Side-chain replacements in a minibinder against a Streptomyces DUF6406 protein

The target is a DUF6406 domain-containing protein from an unclassified Streptomyces.

Target sequence: MTSEVRMRTGVPAAFGDIDFILAHVQVREGHAPLASFTVVADEEQDYDLVPGDTFLVRGETWVFDRVQDVPDRGRYVVLKHVE

Starting binder, the first parent: SMLQKYKLAFRKEVKVFEKYKPYVPPDIVKKLEEMLKELQPMLKELEKNFDPEEFGKFIALLMEHVSILNAALA

Predicted structure:
């Protein structure tokens, strides 16, 4: 079972006491989408990742899962906490 | 606090704007800079004397800045 966090640019998202700030998403035809975001846990850490990339938060694995366009709501970056 | 979370979001927006400013049309750069000149003192006042109505205005203007920059970089 995995948990996910959905982020829009500029709107802070939270998972417990961990904050996620999406700074920018670059989506170009023929290229993997590039997400620039910050994770605030014990420290502030910046990432520039594409879907499938993993990262650690407090020793636990997270993955940048996908960019999701939601009609009438906009573009989200979805991160998953991998158990 | 929610104010501290949006202060961080504001700081990150400024970093993105500065990084990508060379790729943004000059008239849009000027508009975005004017918006930052409004956002900065709003944030300072909110930190000194928090007001929910003014916080809502800060968030709205910040989201407009985000939207304009994203559109310019698309």
């Amino acid at each position: 079972m995995t948990s996910e966090v959905r982020m829009r640019t500029g709107v802070p998202a939270a998972f417990g006491d961990i904050d996620f700030i999406l700074a920018h998403v670059q989506v170009r035809e023929g290229h993997a989408p590039l997400a620039s975001f910050t994770v605030v846990a014990d420290e502030e850490q910046d990432y520039d990742l594409v879907p499938g990339d993993t990262f650690l938060v407090r020793g636990e694995t997270w993955v940048f899962d996908r960019v999701q366009d939601v009609p009438d709501r906009g573009r989200y970056v979805v991160l998953k906490h991998v158990e | 606090s929610m104010l501290q979370k949006y202060k961080l979001a504001f700081r990150k927006e400024v970093k993105v704007f500065e990084k990508y400013k060379p790729y943004v049309p000059p008239d849009i750069v000027k508009k975005l800079e004017e918006m930052l000149k409004e956002l900065q003192p709003m944030l300072k006042e909110l930190e000194k004397n928090f007001d929910p109505e003014e916080f809502g205005k800060f968030i709205a203007l910040l989201m407009e800045h985000v939207s304009i920059l994203n559109a310019a970089l698309a």

All structures and binding effects here are computed predictions, not experimental measurements.

The first mutant combines E34->P, M63->Q and V66->I. In helix 3, M63 rests against target G10 and V66 against target T9, while E34 in helix 2 has no stable contact. Predicted binding is worse than the parent's. Q63 hydrogen-bonds to the G10 backbone and I66 stays on T9, but binder K12 loses its salt bridge to target E44. Proline may strain helix 2, though no replacement is tested separately.

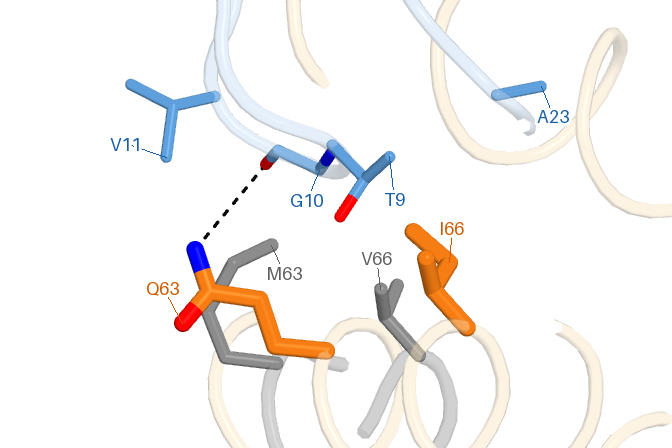
M63->Q and V66->I near target T9, G10, V11 and A23, with old side chains gray, new ones orange and target residues blue. Throughout, dashed lines are the polar contacts of just the one model drawn; the description keeps to bonds found in a majority of the models.

Y6->N replaces a helix 1 ring that lies against target P12. This mutant is predicted to underperform the parent by a wide margin. No reliable bound arrangement emerges, perhaps because small, polar asparagine cannot cover the proline as a ring can.

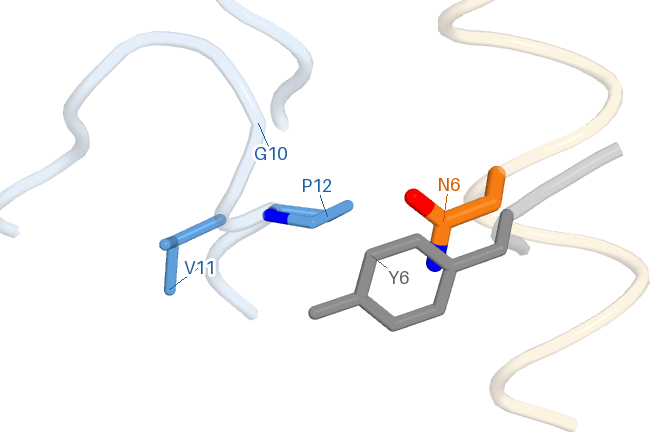
Y6->N beside target G10, V11 and P12.

K12->R alters a helix 1 lysine that lies across target I21 and T38, hydrogen-bonds to T38 and forms salt bridges with E44 and D46. Set against the parent, it is a far weaker binder in the model. Its placement is uncertain. Since the charge is retained, lysine's slim, flexible shape probably matters too.

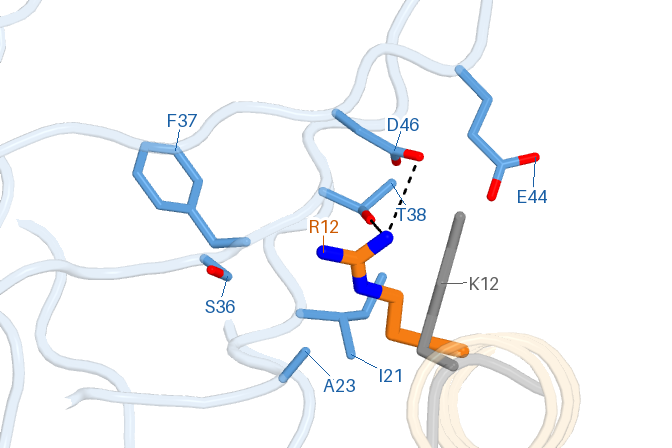
K12->R near target I21, T38, E44 and D46.

M63->V changes only the methionine on target G10. The binder is now expected to hold the target much less tightly, and its position is unresolved. Valine is short, branches near the backbone and suits helices poorly, so it may fail to reach this loop.

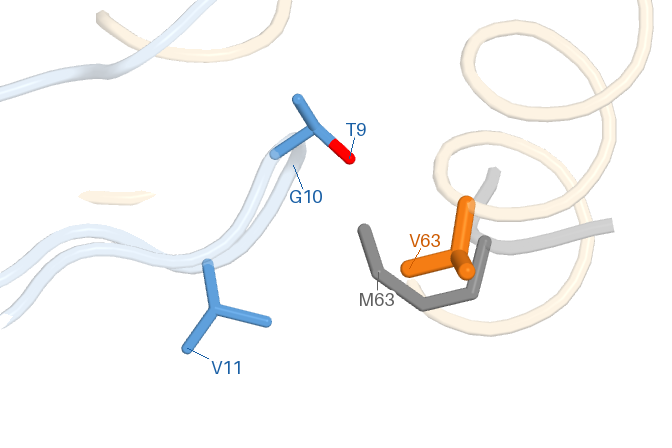
M63->V beside target T9, G10 and V11.

K5->A, L8->F and L73->F come together. K5 contacts target P12 and forms a salt bridge with D19, L8 sits on target I21, and L73 grazes target H24. Computed binding is far worse than the parent's, with no dependable complex to inspect. The missing charge or either bulky ring could be responsible.

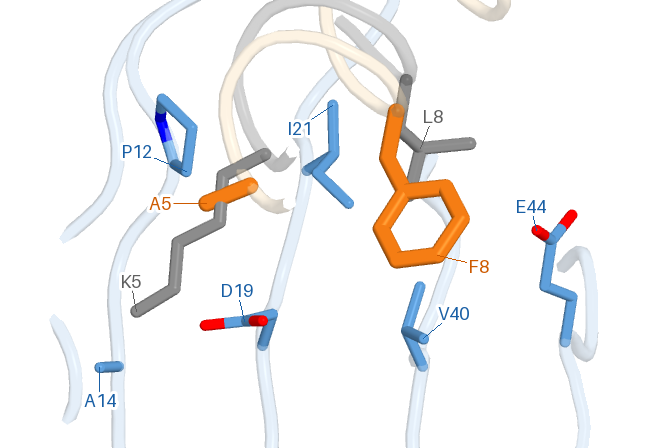
K5->A and L8->F near target P12, D19, I21 and E44.

K5->L changes only the lysine spanning target P12 and D19. The mutant falls far short of the parent in predicted binding and finds no convincing docking position. Leucine offers a nonpolar surface but cannot pair with aspartate, suggesting that the positive charge matters.

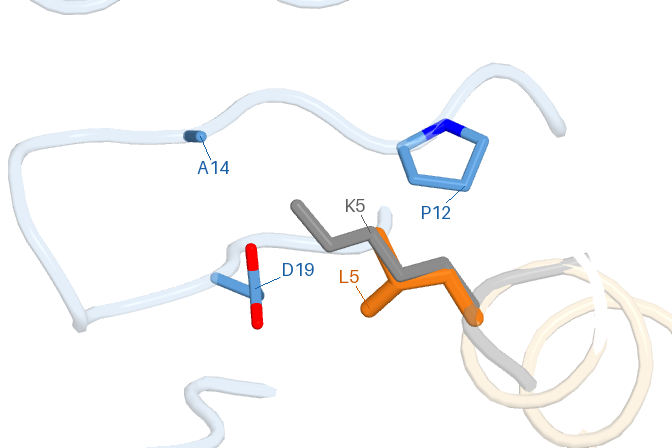
K5->L beside target P12, A14 and D19.

A9->Y, R11->K and K12->S all fall in helix 1. A9 skims target G10, P12 and I21, R11 pairs with target E44, and K12 reaches T38, E44 and D46. The mutant is a weaker predicted binder than the parent. Y9 spreads over target T9, G10, P12 and I21 and hydrogen-bonds to the G10 and L22 backbones. However, K11 has no lasting contact and S12 keeps only the T38 hydrogen bond, so lost salt bridges may outweigh the added packing.

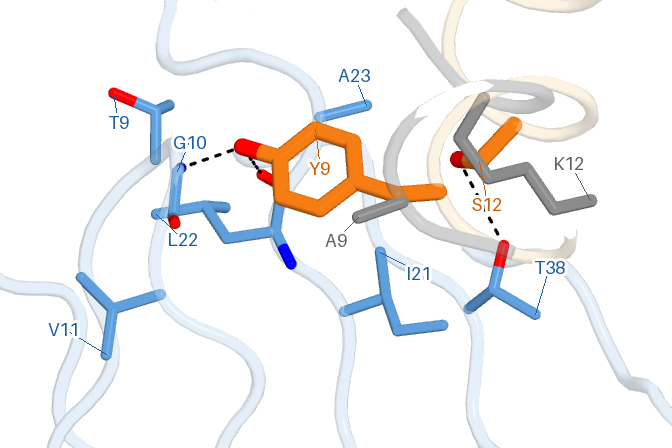
A9->Y and K12->S near target G10, I21, L22 and T38.

L8->A and R11->P replace the leucine on target I21 and the arginine paired with target E44. The binder is predicted to bind far less tightly and cannot be placed reliably. Alanine offers less nonpolar surface and proline disrupts helical hydrogen bonding, so either could contribute.

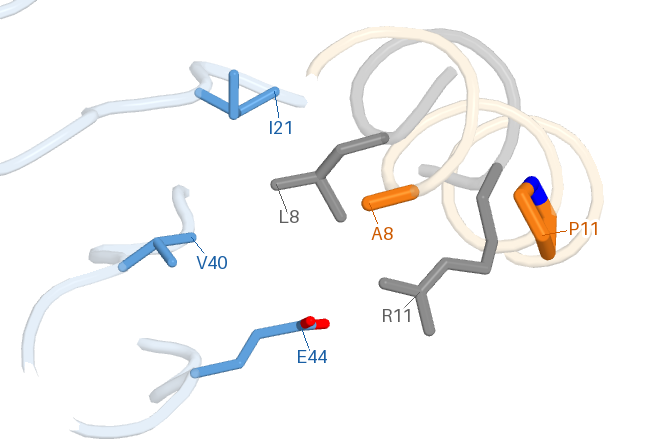
L8->A and R11->P, overlaid on the parent's pose, near target I21, V40 and E44.

N70->D changes a helix 3 residue that only brushes target T9 and H24. Predicted binding is better than the parent's, and this mutant becomes the new parent. D70 still makes only glancing contact, while binder M63 now also reaches target V11. The contacts do not clearly explain the gain, though a negative charge may suit the neighborhood of H24.

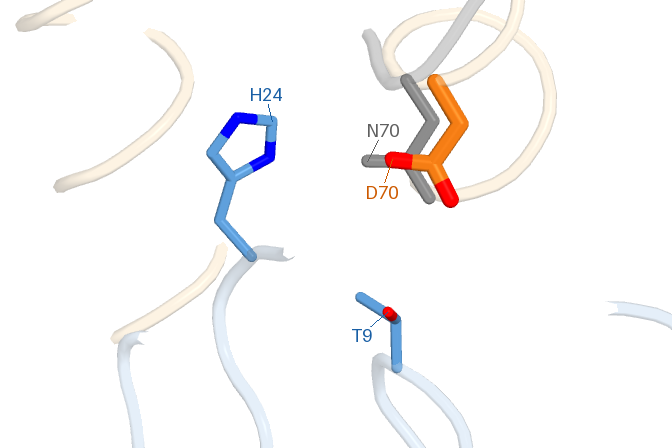
N70->D beside target T9 and H24.

The next mutant carries K15->R, Y20->F and M63->L. K15 grazes target D46, Y20 rests on H24, and M63 covers G10 and V11. It underperforms the parent badly in the model. L63 keeps the methionine's contacts, and R15 bonds to target T38, E44 and D46. Yet binder K12 loses E44, and neither F20 nor V16 rests on H24. R15 may be competing for K12's partners, so new salt bridges need not be a net gain.

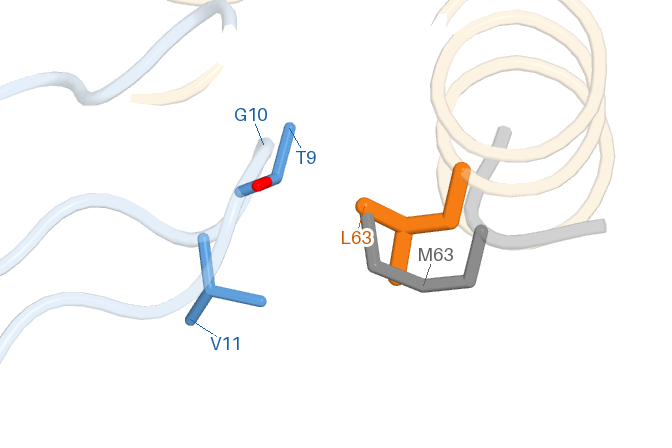
M63->L beside target T9, G10 and V11.

P52->A, G56->A and S67->K alter helix 3 residues with no persistent target contact. The mutant is a far weaker predicted binder than the parent and has no trustworthy bound position. Contacts do not explain this, though the replacements might disturb the binder's own fold.

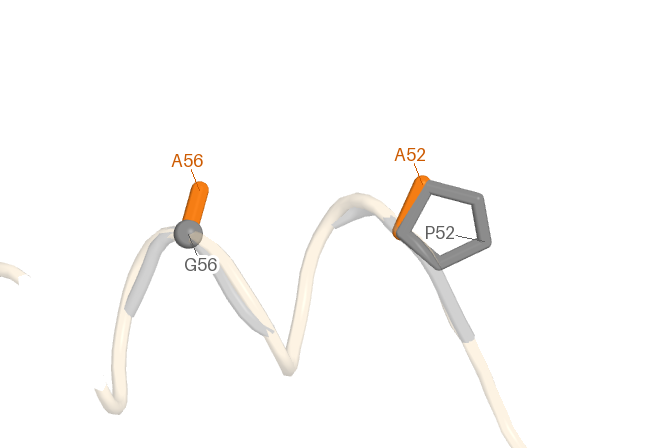
P52->A and G56->A, overlaid on the parent's pose, with no target residue close enough to draw.

E13->Y, P41->K and M63->Q follow. E13 in helix 1 and P41 in helix 2 make no regular target contact, while M63 covers target G10 and V11. The binder is expected to bind more tightly and becomes the parent. Y13 settles against target T9, Q63 hydrogen-bonds to the T9 backbone, and K41 stays out of the interface. Binder Y6 and A9 gain contacts with target V11 and G10, although K12 gives up I21 and its T38 hydrogen bond. A better fit around the loop is plausible, but Q63 also appeared in the weaker first mutant and cannot take sole credit.

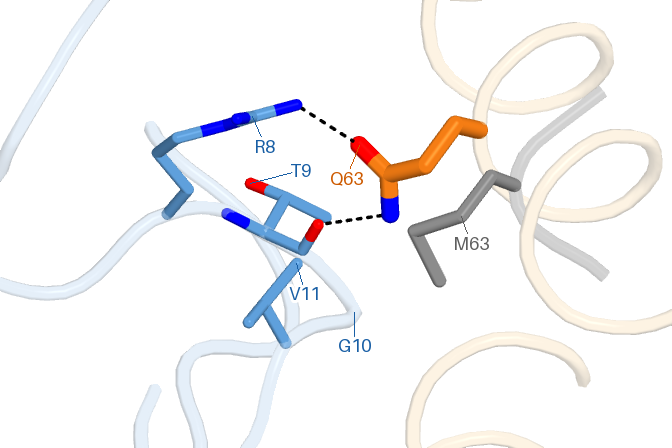
M63->Q beside target R8, T9, G10 and V11.

K5->A and K12->H replace the lysines paired with target D19 and with target E44 and D46, respectively. Modelled binding is far worse than the parent's. The binder shifts, A5 only skims P12, and H12 contacts I21 and T38 and hydrogen-bonds to E44. Mostly neutral histidine and nonpolar alanine probably cannot make up for the lost salt bridges.

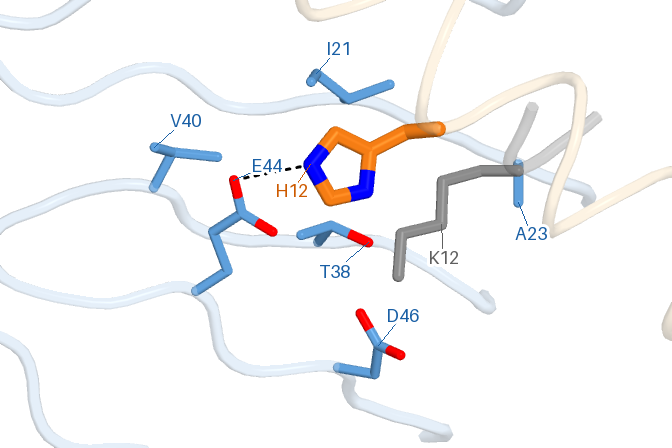
K12->H near target I21, T38, E44 and D46.

Y6->F, A9->L and D70->A are combined. Y6 lies on target V11 and P12, A9 on G10 and P12, and D70 brushes H24. The mutant trails the parent greatly in predicted binding. F6 trades V11 for G10, L9 trades P12 for I21, and A70 remains marginal, while binder Y13 loses target T9. Leucine may unsettle the fit against the loop, and losing the charge at position 70 may also hurt.

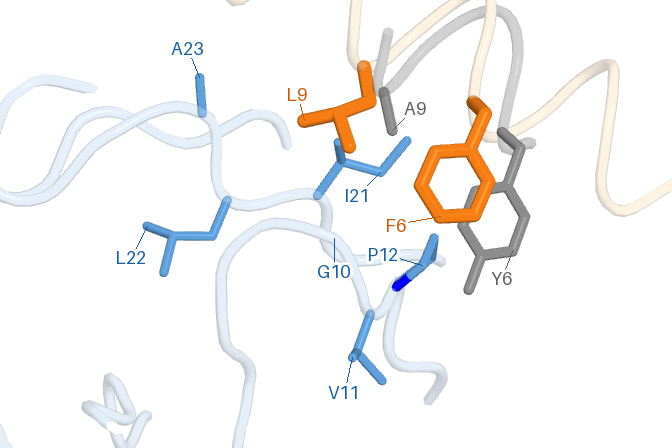
A9->L and Y6->F near target G10, V11, P12 and I21.

Y6->H puts a smaller ring in place of the tyrosine on target V11 and P12. This mutant is a roughly equivalent predicted binder, so the parent stays. H6 retains P12 but not V11, and binder R11 loses its salt bridge to target E44. Compared with asparagine, tried in an earlier parent, this suggests that a ring against P12 is what counts.

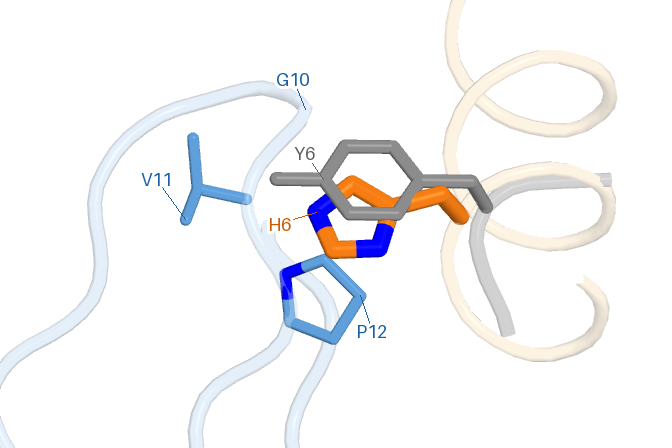
Y6->H beside target G10, V11 and P12.

Y6->F and Y20->L replace the tyrosines on target V11 and P12 and on target H24. The binder is predicted to bind more tightly, and both replacements are kept. F6 and L20 preserve those contacts. Binder D70 gains a hydrogen bond to H24 and Q63 reaches target R8, while binder R11 again loses E44. The tyrosine hydroxyls seem dispensable, and leucine may fit H24 better, but neither replacement is isolated.

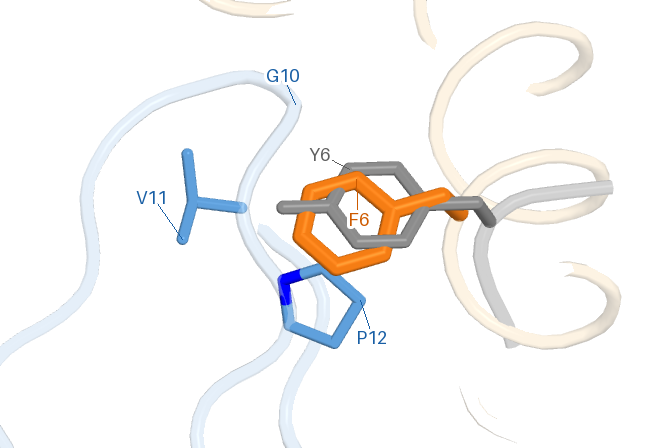
Y6->F beside target G10, V11 and P12.

The best design overall carries Y6->F, E13->Y, Y20->L, P41->K, M63->Q and N70->D. It is predicted to bind far better than the starting binder, with a confidently modelled interface.

Final sequence: SMLQKFKLAFRKYVKVFEKLKPYVPPDIVKKLEEMLKELQKMLKELEKNFDPEEFGKFIALLQEHVSILDAALA

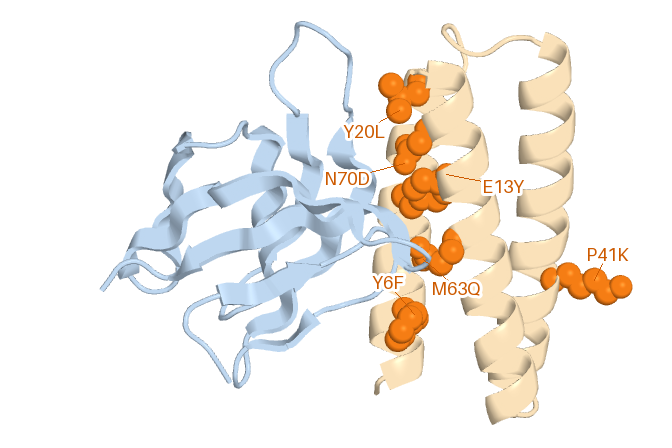
The final complex, with the target pale blue, the binder pale orange and side chains that differ from the start as orange spheres.

For this target, the predictions favor lysines on helix 1 facing the acidic strand residues: binder K5 for target D19, and binder K12 for E44 and D46. The salt bridge from binder R11 seems optional. Against the target's R8 to P12 loop, they favor a ring at binder position 6 and, in the combinations tried, a small A9, with Y13 and V66 on target T9 and Q63 bonding to its backbone. Binder L8 covers target I21, and V16 and L20 give nonpolar cover to target H24. Aspartate is favored at binder position 70, where it ends up bonding to H24 and forming a salt bridge with target R75.

The predictions argue against replacing either lysine, even K12 with arginine, and against asparagine at position 6 or valine at position 63. Less certainly, they discourage new prolines within helices and bulkier residues at position 9.